Biochemist: The target is the YjbR protein from Hyphomicrobiales: MATSPDDLRRIFLALPGVAESTHHGTMSFMVAKRFLGRIRDEDTVFALRCELDERDFLIEIEPEAFFTTDHYRGYPYVLIRLAAIDAERMAPLVERAWRMAAPKRLIASYDQARAAEG

The starting minibinder is: SAAVARARREYDELSALHAKAVGGLARFKERKPAERGTRGYKRSVRRKEQYIQELEALMRARLEQLQ

Structure prediction before any mutation:
């Protein structure tokens, strides 16, 4: 199972305040002018905002899907092989990235709406 | 059916990954005994627990399809 560029758009744009942008000619996503991630390597890899300790954990348990490079040393991003992860598994990772970058008022509004729905 | 076979295969894959994640959390705790109780340690444990919980939710979804 794999995550497609259309899957990424659906997942990211469902989150409040997320906008699609272009970074070096590739699909990228932002919230409140803060970078969430971008597609890479001819749509085969996605660089996603991620806490460093969580990145280390993901790489430890699932190295076929998650990795990093020297470019990202010390920067809170994980690289994801899109062929190795499906959209259902990608969605919670994207939401966590969004929670790292989104303004607190936006997160509170989102959580409030979710609680009202059930 | 093809849907049932897919759900069973996906459940098995998620279950194997869940076991790896549970083990990874345990190893994390073994590596950091001196940091227990700190806010940073507690946040790191909580994030890993959340990842495990998301796998469990996906596993439950497949179980519903197998019933």
């Amino acid at each position: 199972m794999a995550t497609s560029p259309d899957d990424l758009r659906r997942i990211f744009l469902a989150l409040p305040g997320v906008a699609e942008s272009t970074h070096h000619g590739t699909m990228s996503f932002m919230v409140a002018k803060r970078f969430l991630g971008r597609i890479r390597d001819e749509d085969t890899v996605f660089a996603l905002r991620c806490e460093l300790d969580e990145r280390d954990f993901l790489i430890e348990i699932e190295p076929e899907a998650f990795f990093t490079t020297d470019h990202y040393r010390g920067y809170p991003y994980v690289l994801i092989r899109l062929a190795a992860i499906d959209a259902e598994r990608m969605a919670p990772l994207v939401e966590r990235a969004w929670r790292m970058a989104a303004p607190k008022r936006l997160i509170a509004s989102y959580d409030q709406a979710r609680a009202a729905e059930g | 059916s093809a849907a049932v076979a897919r759900a069973r295969r996906e459940y098995d894959e998620l279950s194997a990954l869940h076991a790896k994640a549970v083990g990874g959390l345990a190893r994390f705790k073994e590596r950091k005994p001196a940091e227990r109780g700190t806010r940073g340690y507690k946040r790191s444990v909580r994030r890993k627990e959340q990842y495990i919980q998301e796998l469990e939710a996906l596993m439950r979804a497949r179980l519903e399809q197998l019933q």

Structural biologist: All structures here are modelled, and every binding effect is predicted rather than measured.

Biochemist: Should I expect Leu25Arg + Arg47Lys + Gln50Phe + Tyr51Phe in the binder to leave binding intact, or change it?

Structural biologist: Leave it intact, by prediction. Lys47 packs against target Glu51 and Glu54 but lacks arginine's salt bridges to Glu51 and Asp53. Phe51 keeps tyrosine's contacts with target Phe57, Leu58 and Ile61, without its hydrogen bond to Arg89. Binder positions 25 and 50 remain peripheral. The starting design stays as our template.

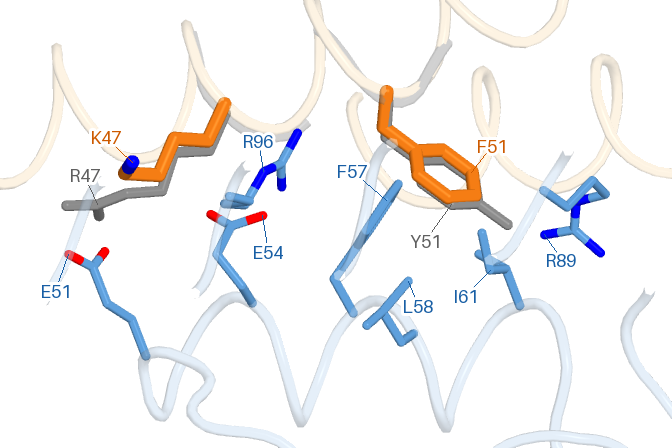
Tyr51Phe and Arg47Lys, with old side chains gray, new ones orange, and target residues including Glu51, Glu54, Phe57 and Arg89 blue. In every panel, a dashed line is a polar contact in that particular model; the text goes by what most predictions agree on, which may be fewer bonds.

Biochemist: Say whether Arg47Thr raises binding.

Structural biologist: It does, in the model. Arginine's salt bridges to target Glu51 and Asp53 give way to threonine packing against Glu54, and binder Lys20 gains contact with target Ile61. A compact side chain may simply fit better here. This becomes the template.

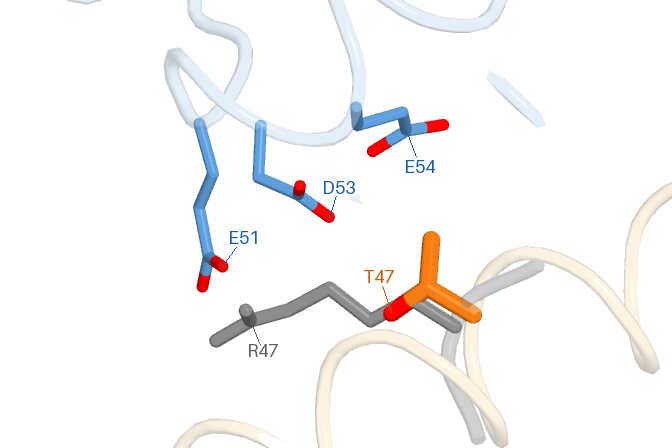
Arg47Thr with target Glu51, Asp53 and Glu54.

Biochemist: Does Lys48Met improve complementarity at the interface?

Structural biologist: Yes, predicted binding improves greatly. Lysine pairs with target Asp53 and lies against Phe57; methionine packs against both. Binder Phe28 and Ser44 also settle against that aspartate, and binder Lys32 now forms a salt bridge to it. A flexible, uncharged chain probably suits the neighbouring aromatic ring better. The template takes Met48.

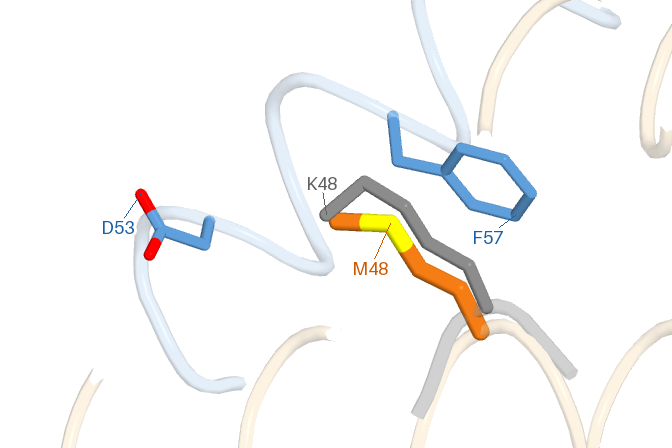
Lys48Met with target Asp53 and Phe57.

Biochemist: Should I expect Ala21Ile + Thr47Tyr + Leu55Tyr + Leu58Glu to change binding?

Structural biologist: Yes, the prediction is far worse. In the template, Thr47 meets target Glu54, binder Leu58 meets target Glu88 and Arg89, and the other two make only glancing contact. The variant cannot be placed reliably on the target, so there are no new contacts to explain the drop.

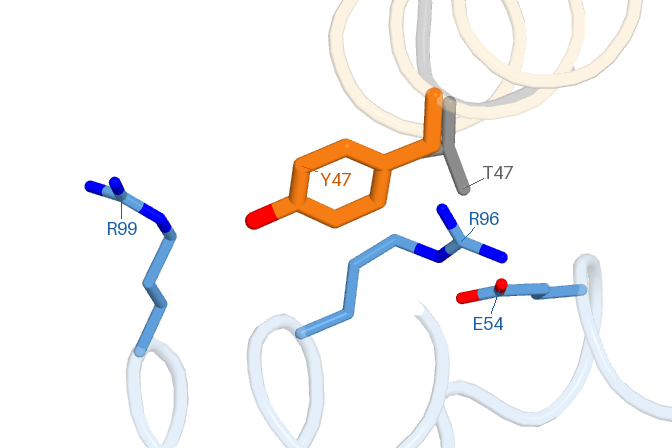
Thr47Tyr with target Glu54, Arg96 and Arg99.

Biochemist: Say whether Arg6Phe + Ala21Met + Gly24Val + Arg27Lys raises binding.

Structural biologist: It doesn't; predicted binding falls sharply. Met21 and Val24 add packing against target Phe57 and Ile61, while position 6 stays out of contact. But binder residues 27 and 31 lose their salt bridges to target Glu60, and binder Phe28 and Lys32 leave target Asp53. The added bulk may displace the binder's first helix.

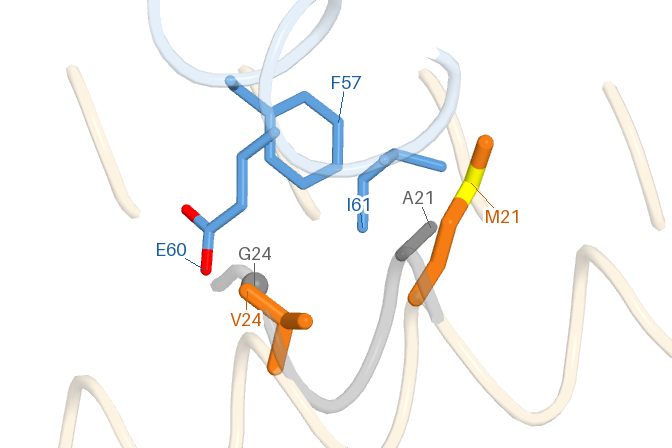
Gly24Val and Ala21Met with target Phe57, Glu60 and Ile61.

Biochemist: Does Thr47Tyr alone improve complementarity?

Structural biologist: No, modelled binding worsens. Tyrosine keeps threonine's contact with target Glu54 and reaches Leu58 and Arg96 too, but binder Ser44 and Met48 lose hold of target Asp53. The ring seems to gain its contacts at its neighbours' expense. The template keeps Thr47.

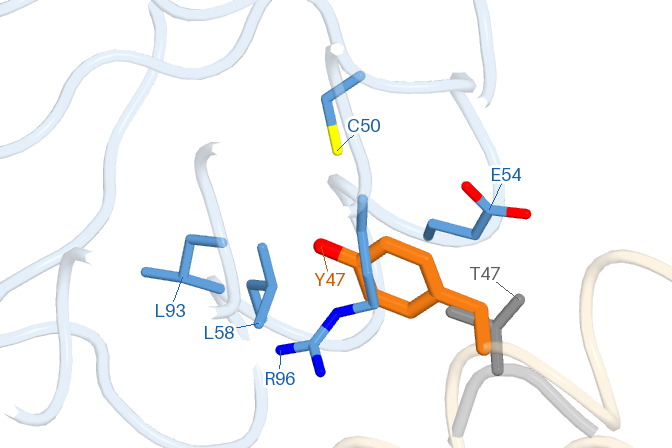
Thr47Tyr with target residues including Glu54, Leu58 and Arg96.

Biochemist: Should I expect Arg6Gly + Arg27Leu + Met48Ser + Leu55Met to leave binding intact, or change it?

Structural biologist: Expect a large change for the worse. Leu27 cannot form arginine's salt bridge to target Glu60, and Ser48 only grazes Phe57, where methionine covers both it and Asp53. Binder positions 6 and 55 change little. Elsewhere, binder Phe28, Arg31 and Lys32 lose contacts, and gains at its Lys20, Arg43 and Thr47 apparently cannot compensate.

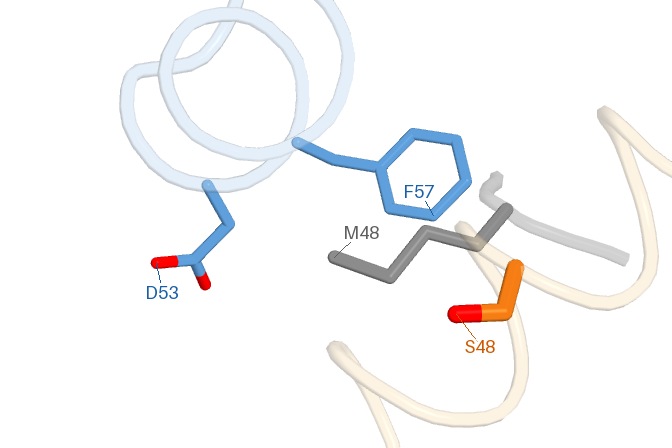
Met48Ser with target Asp53 and Phe57.

Biochemist: Say whether Arg6Val raises binding.

Structural biologist: It doesn't; predicted binding is flat. Neither side chain at this first-helix position holds a lasting contact with the target, so the template stands.

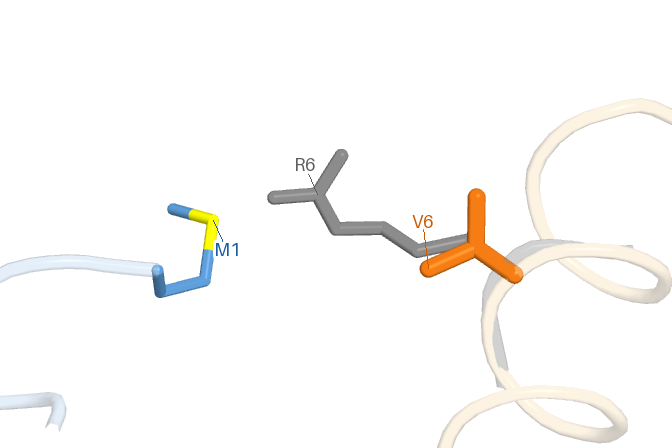
Arg6Val with target Met1.

Biochemist: Does Leu14Gln improve the fit to the target?

Structural biologist: No, computed binding is about the same. Leucine, on the first helix, just brushes target Arg89, and glutamine loses a contact that is probably too faint to matter. Leu14 stays.

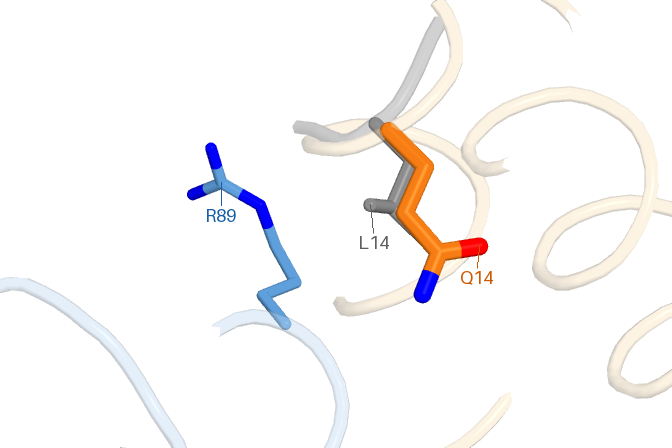
Leu14Gln with target Arg89.

Biochemist: Should I expect Tyr51Met to leave binding intact, or change it?

Structural biologist: Leave it intact, the model suggests. Methionine keeps target Phe57 and Leu58, trading Ile61 and hydrogen bonds to Glu62 and Arg89 for packing against the target's Glu54 and Arg96. Covering the hydrophobic patch seems to matter more than having a ring or hydroxyl. The template is unchanged.

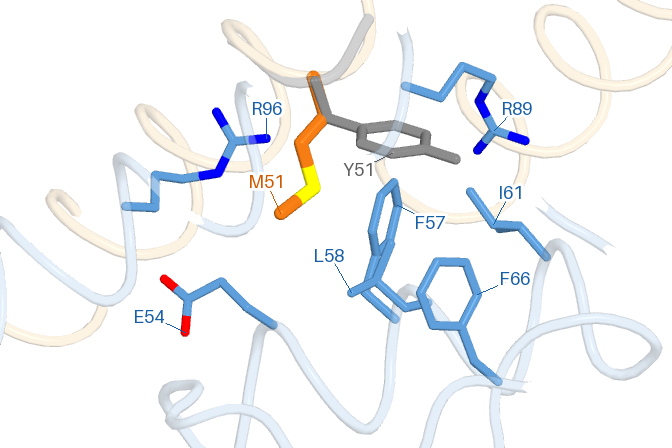
Tyr51Met with target residues including Glu54, Phe57, Leu58, Ile61 and Arg96.

Biochemist: Say whether Leu55Glu raises binding.

Structural biologist: It doesn't; the prediction is level. Glutamate turns a light touch on target Arg89 into a salt bridge, while binder Tyr51 loses its hydrogen bond to target Glu62. These may cancel, and charge pairs often gain little once they shed water. The edit is not kept.

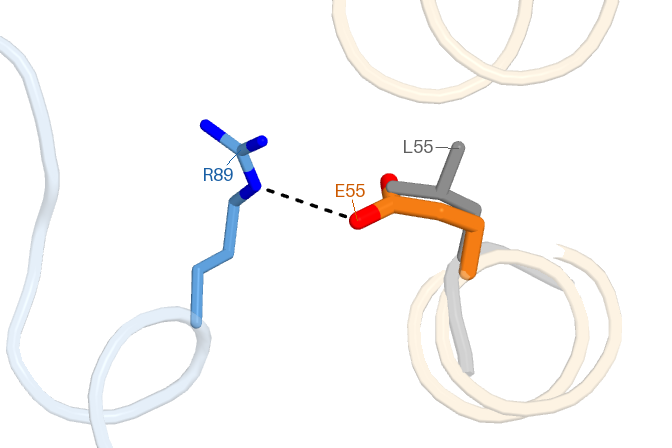
Leu55Glu with target Arg89.

Biochemist: Does Arg6Thr + Leu25Pro + Arg27Ala + Gln50Phe improve complementarity?

Structural biologist: No, predicted binding worsens greatly. Ala27 gives up the salt bridge to target Glu60, and binder Met48 slips off target Asp53. The other edited positions have little or no contact before or after, though proline may distort the first helix. Rounds five, seven and this one all replace Arg27 and fare badly, but none isolates it.

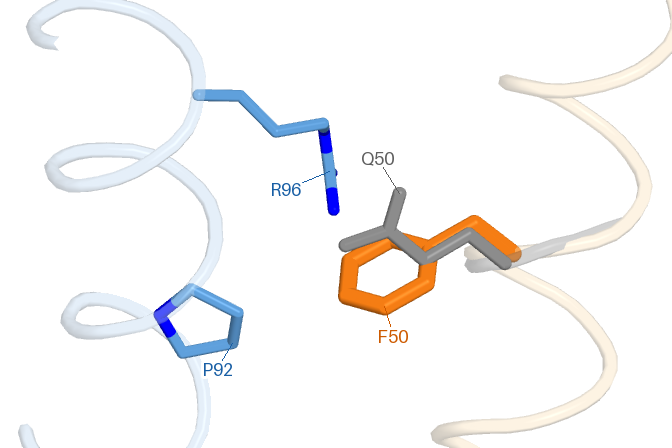
Gln50Phe with target Pro92 and Arg96.

Biochemist: Should I expect Pro33Lys + Tyr51Phe + Leu58Met + Ala61Lys to leave binding intact, or change it?

Structural biologist: Change it for the better, by prediction. Lys61 forms a salt bridge to target Glu88, which alanine does not reach. Met58, like leucine, lies against target Glu88 and Arg89. Phe51 keeps the hydrophobic patch without tyrosine's hydrogen bonds, and position 33 stays clear of the target. Binder Arg31 and Lys32 lose their salt bridges. The new charge pair plausibly helps, but no single edit can be credited. All four enter the template.

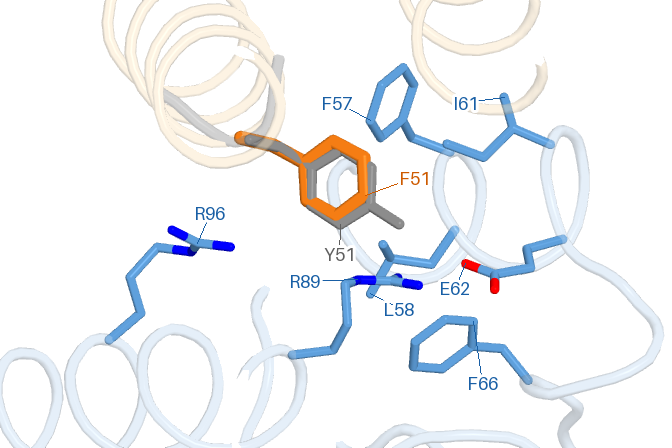
Tyr51Phe with target residues including Phe57, Leu58, Ile61, Glu62 and Arg89.

Biochemist: Say whether Arg43Lys raises binding.

Structural biologist: It doesn't; modelled binding holds steady. Lysine loses arginine's packing against target Glu51 but keeps the salt bridge, so either positive side chain appears to serve. Arg43 stays.

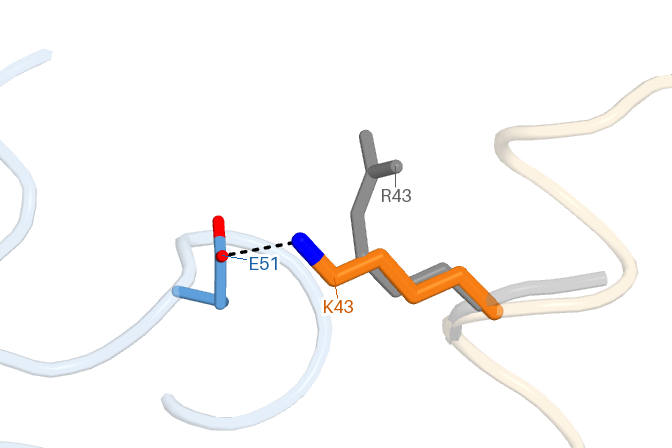
Arg43Lys with target Glu51.

Biochemist: Does Glu10Asp improve complementarity?

Structural biologist: No, predicted binding is essentially unchanged. Glutamate, on the first helix, only skims target Met1, and the shorter aspartate has no stable contact, so little seems at stake. The template keeps Glu10.

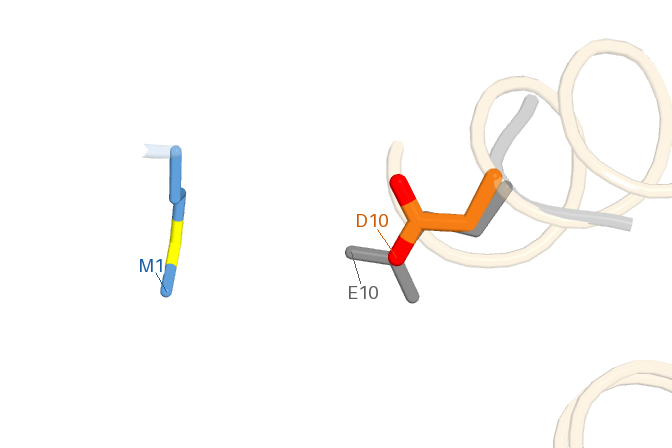
Glu10Asp with target Met1.

Biochemist: Should I expect Lys20Met to change binding?

Structural biologist: Expect it to stay about the same. Both side chains rest against target Ile61, suggesting that lysine's hydrocarbon stretch already supplies what methionine offers. Lys20 remains.

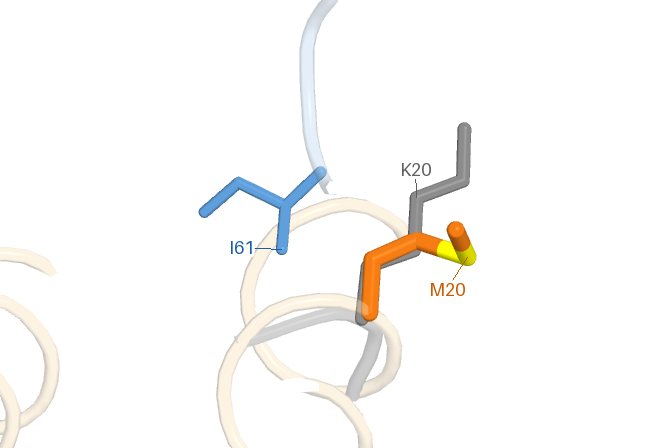
Lys20Met with target Ile61.

Biochemist: Say whether Thr47Ser + Met48Leu + Glu54Tyr + Arg62Asn raises binding.

Structural biologist: It doesn't; it lowers predicted binding steeply. Ser47 replaces threonine's packing with hydrogen bonds to target Glu54 and Arg96. Leu48 keeps target Phe57 but shifts from Asp53 to Glu54. Binder Tyr54 still meets target Pro92 but loses the salt bridge to Arg96, and Asn62 loses the one to target Glu88. The missing charge pairs may account for much of the drop, though the edits cannot be separated.

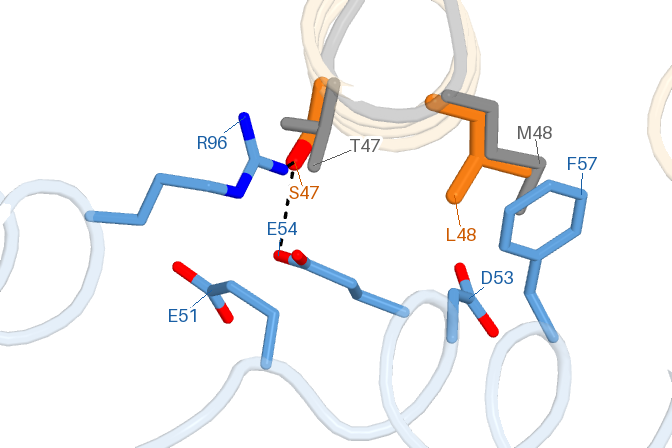
Met48Leu and Thr47Ser with target Glu51, Asp53, Glu54, Phe57 and Arg96.

Biochemist: Which design comes out best?

Structural biologist: The one carrying Pro33Lys + Arg47Thr + Lys48Met + Tyr51Phe + Leu58Met + Ala61Lys. Its interface is modelled with confidence, and it is predicted to bind far better than the start: SAAVARARREYDELSALHAKAVGGLARFKERKKAERGTRGYKRSVRTMEQFIQELEAMMRKRLEQLQ

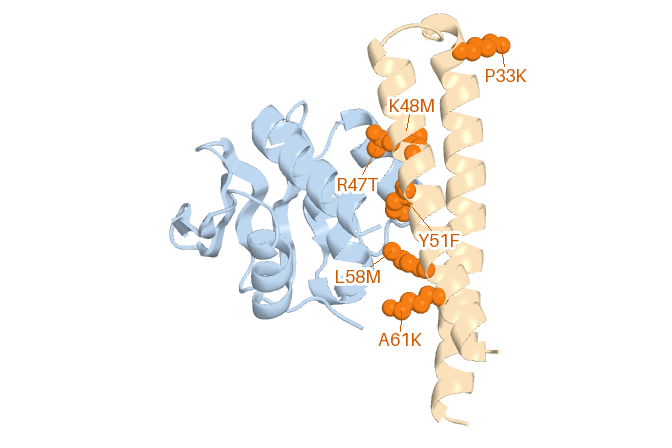
The final complex, with the target pale blue, the binder pale orange, and side chains that differ from the start as orange spheres.

Biochemist: What does this target want from a binder?

Structural biologist: The predictions favor nonpolar cover for target Phe57, Leu58 and Ile61, surrounded by matching charges. The binder's second helix supplies most of it. Methionine at 48 and compact threonine at 47 have the clearest support, since each helps as a single edit. Position 51 suits a sizeable hydrophobic side chain, whether phenylalanine, tyrosine or methionine. Binder Leu17 and Lys20 flank target Ile61, binder Phe28 and Ser44 hold target Asp53, and binder Met58 rests on target Glu88 and Arg89.

Around that core, the favored design sets positive residues at binder positions 27, 43, 61 and 62 against target Glu60, Glu51 and, for the last two, Glu88. Binder Glu54 pairs with target Arg96.

The predictions argue against tyrosine at binder position 47. Less certainly, because those edits come in groups, they disfavor replacing Arg27, crowding positions 21 and 24, shrinking Met48, putting proline at 25, or removing the charges at 54 and 62. An added contact is no assurance of better predicted binding when it costs a neighbour its own.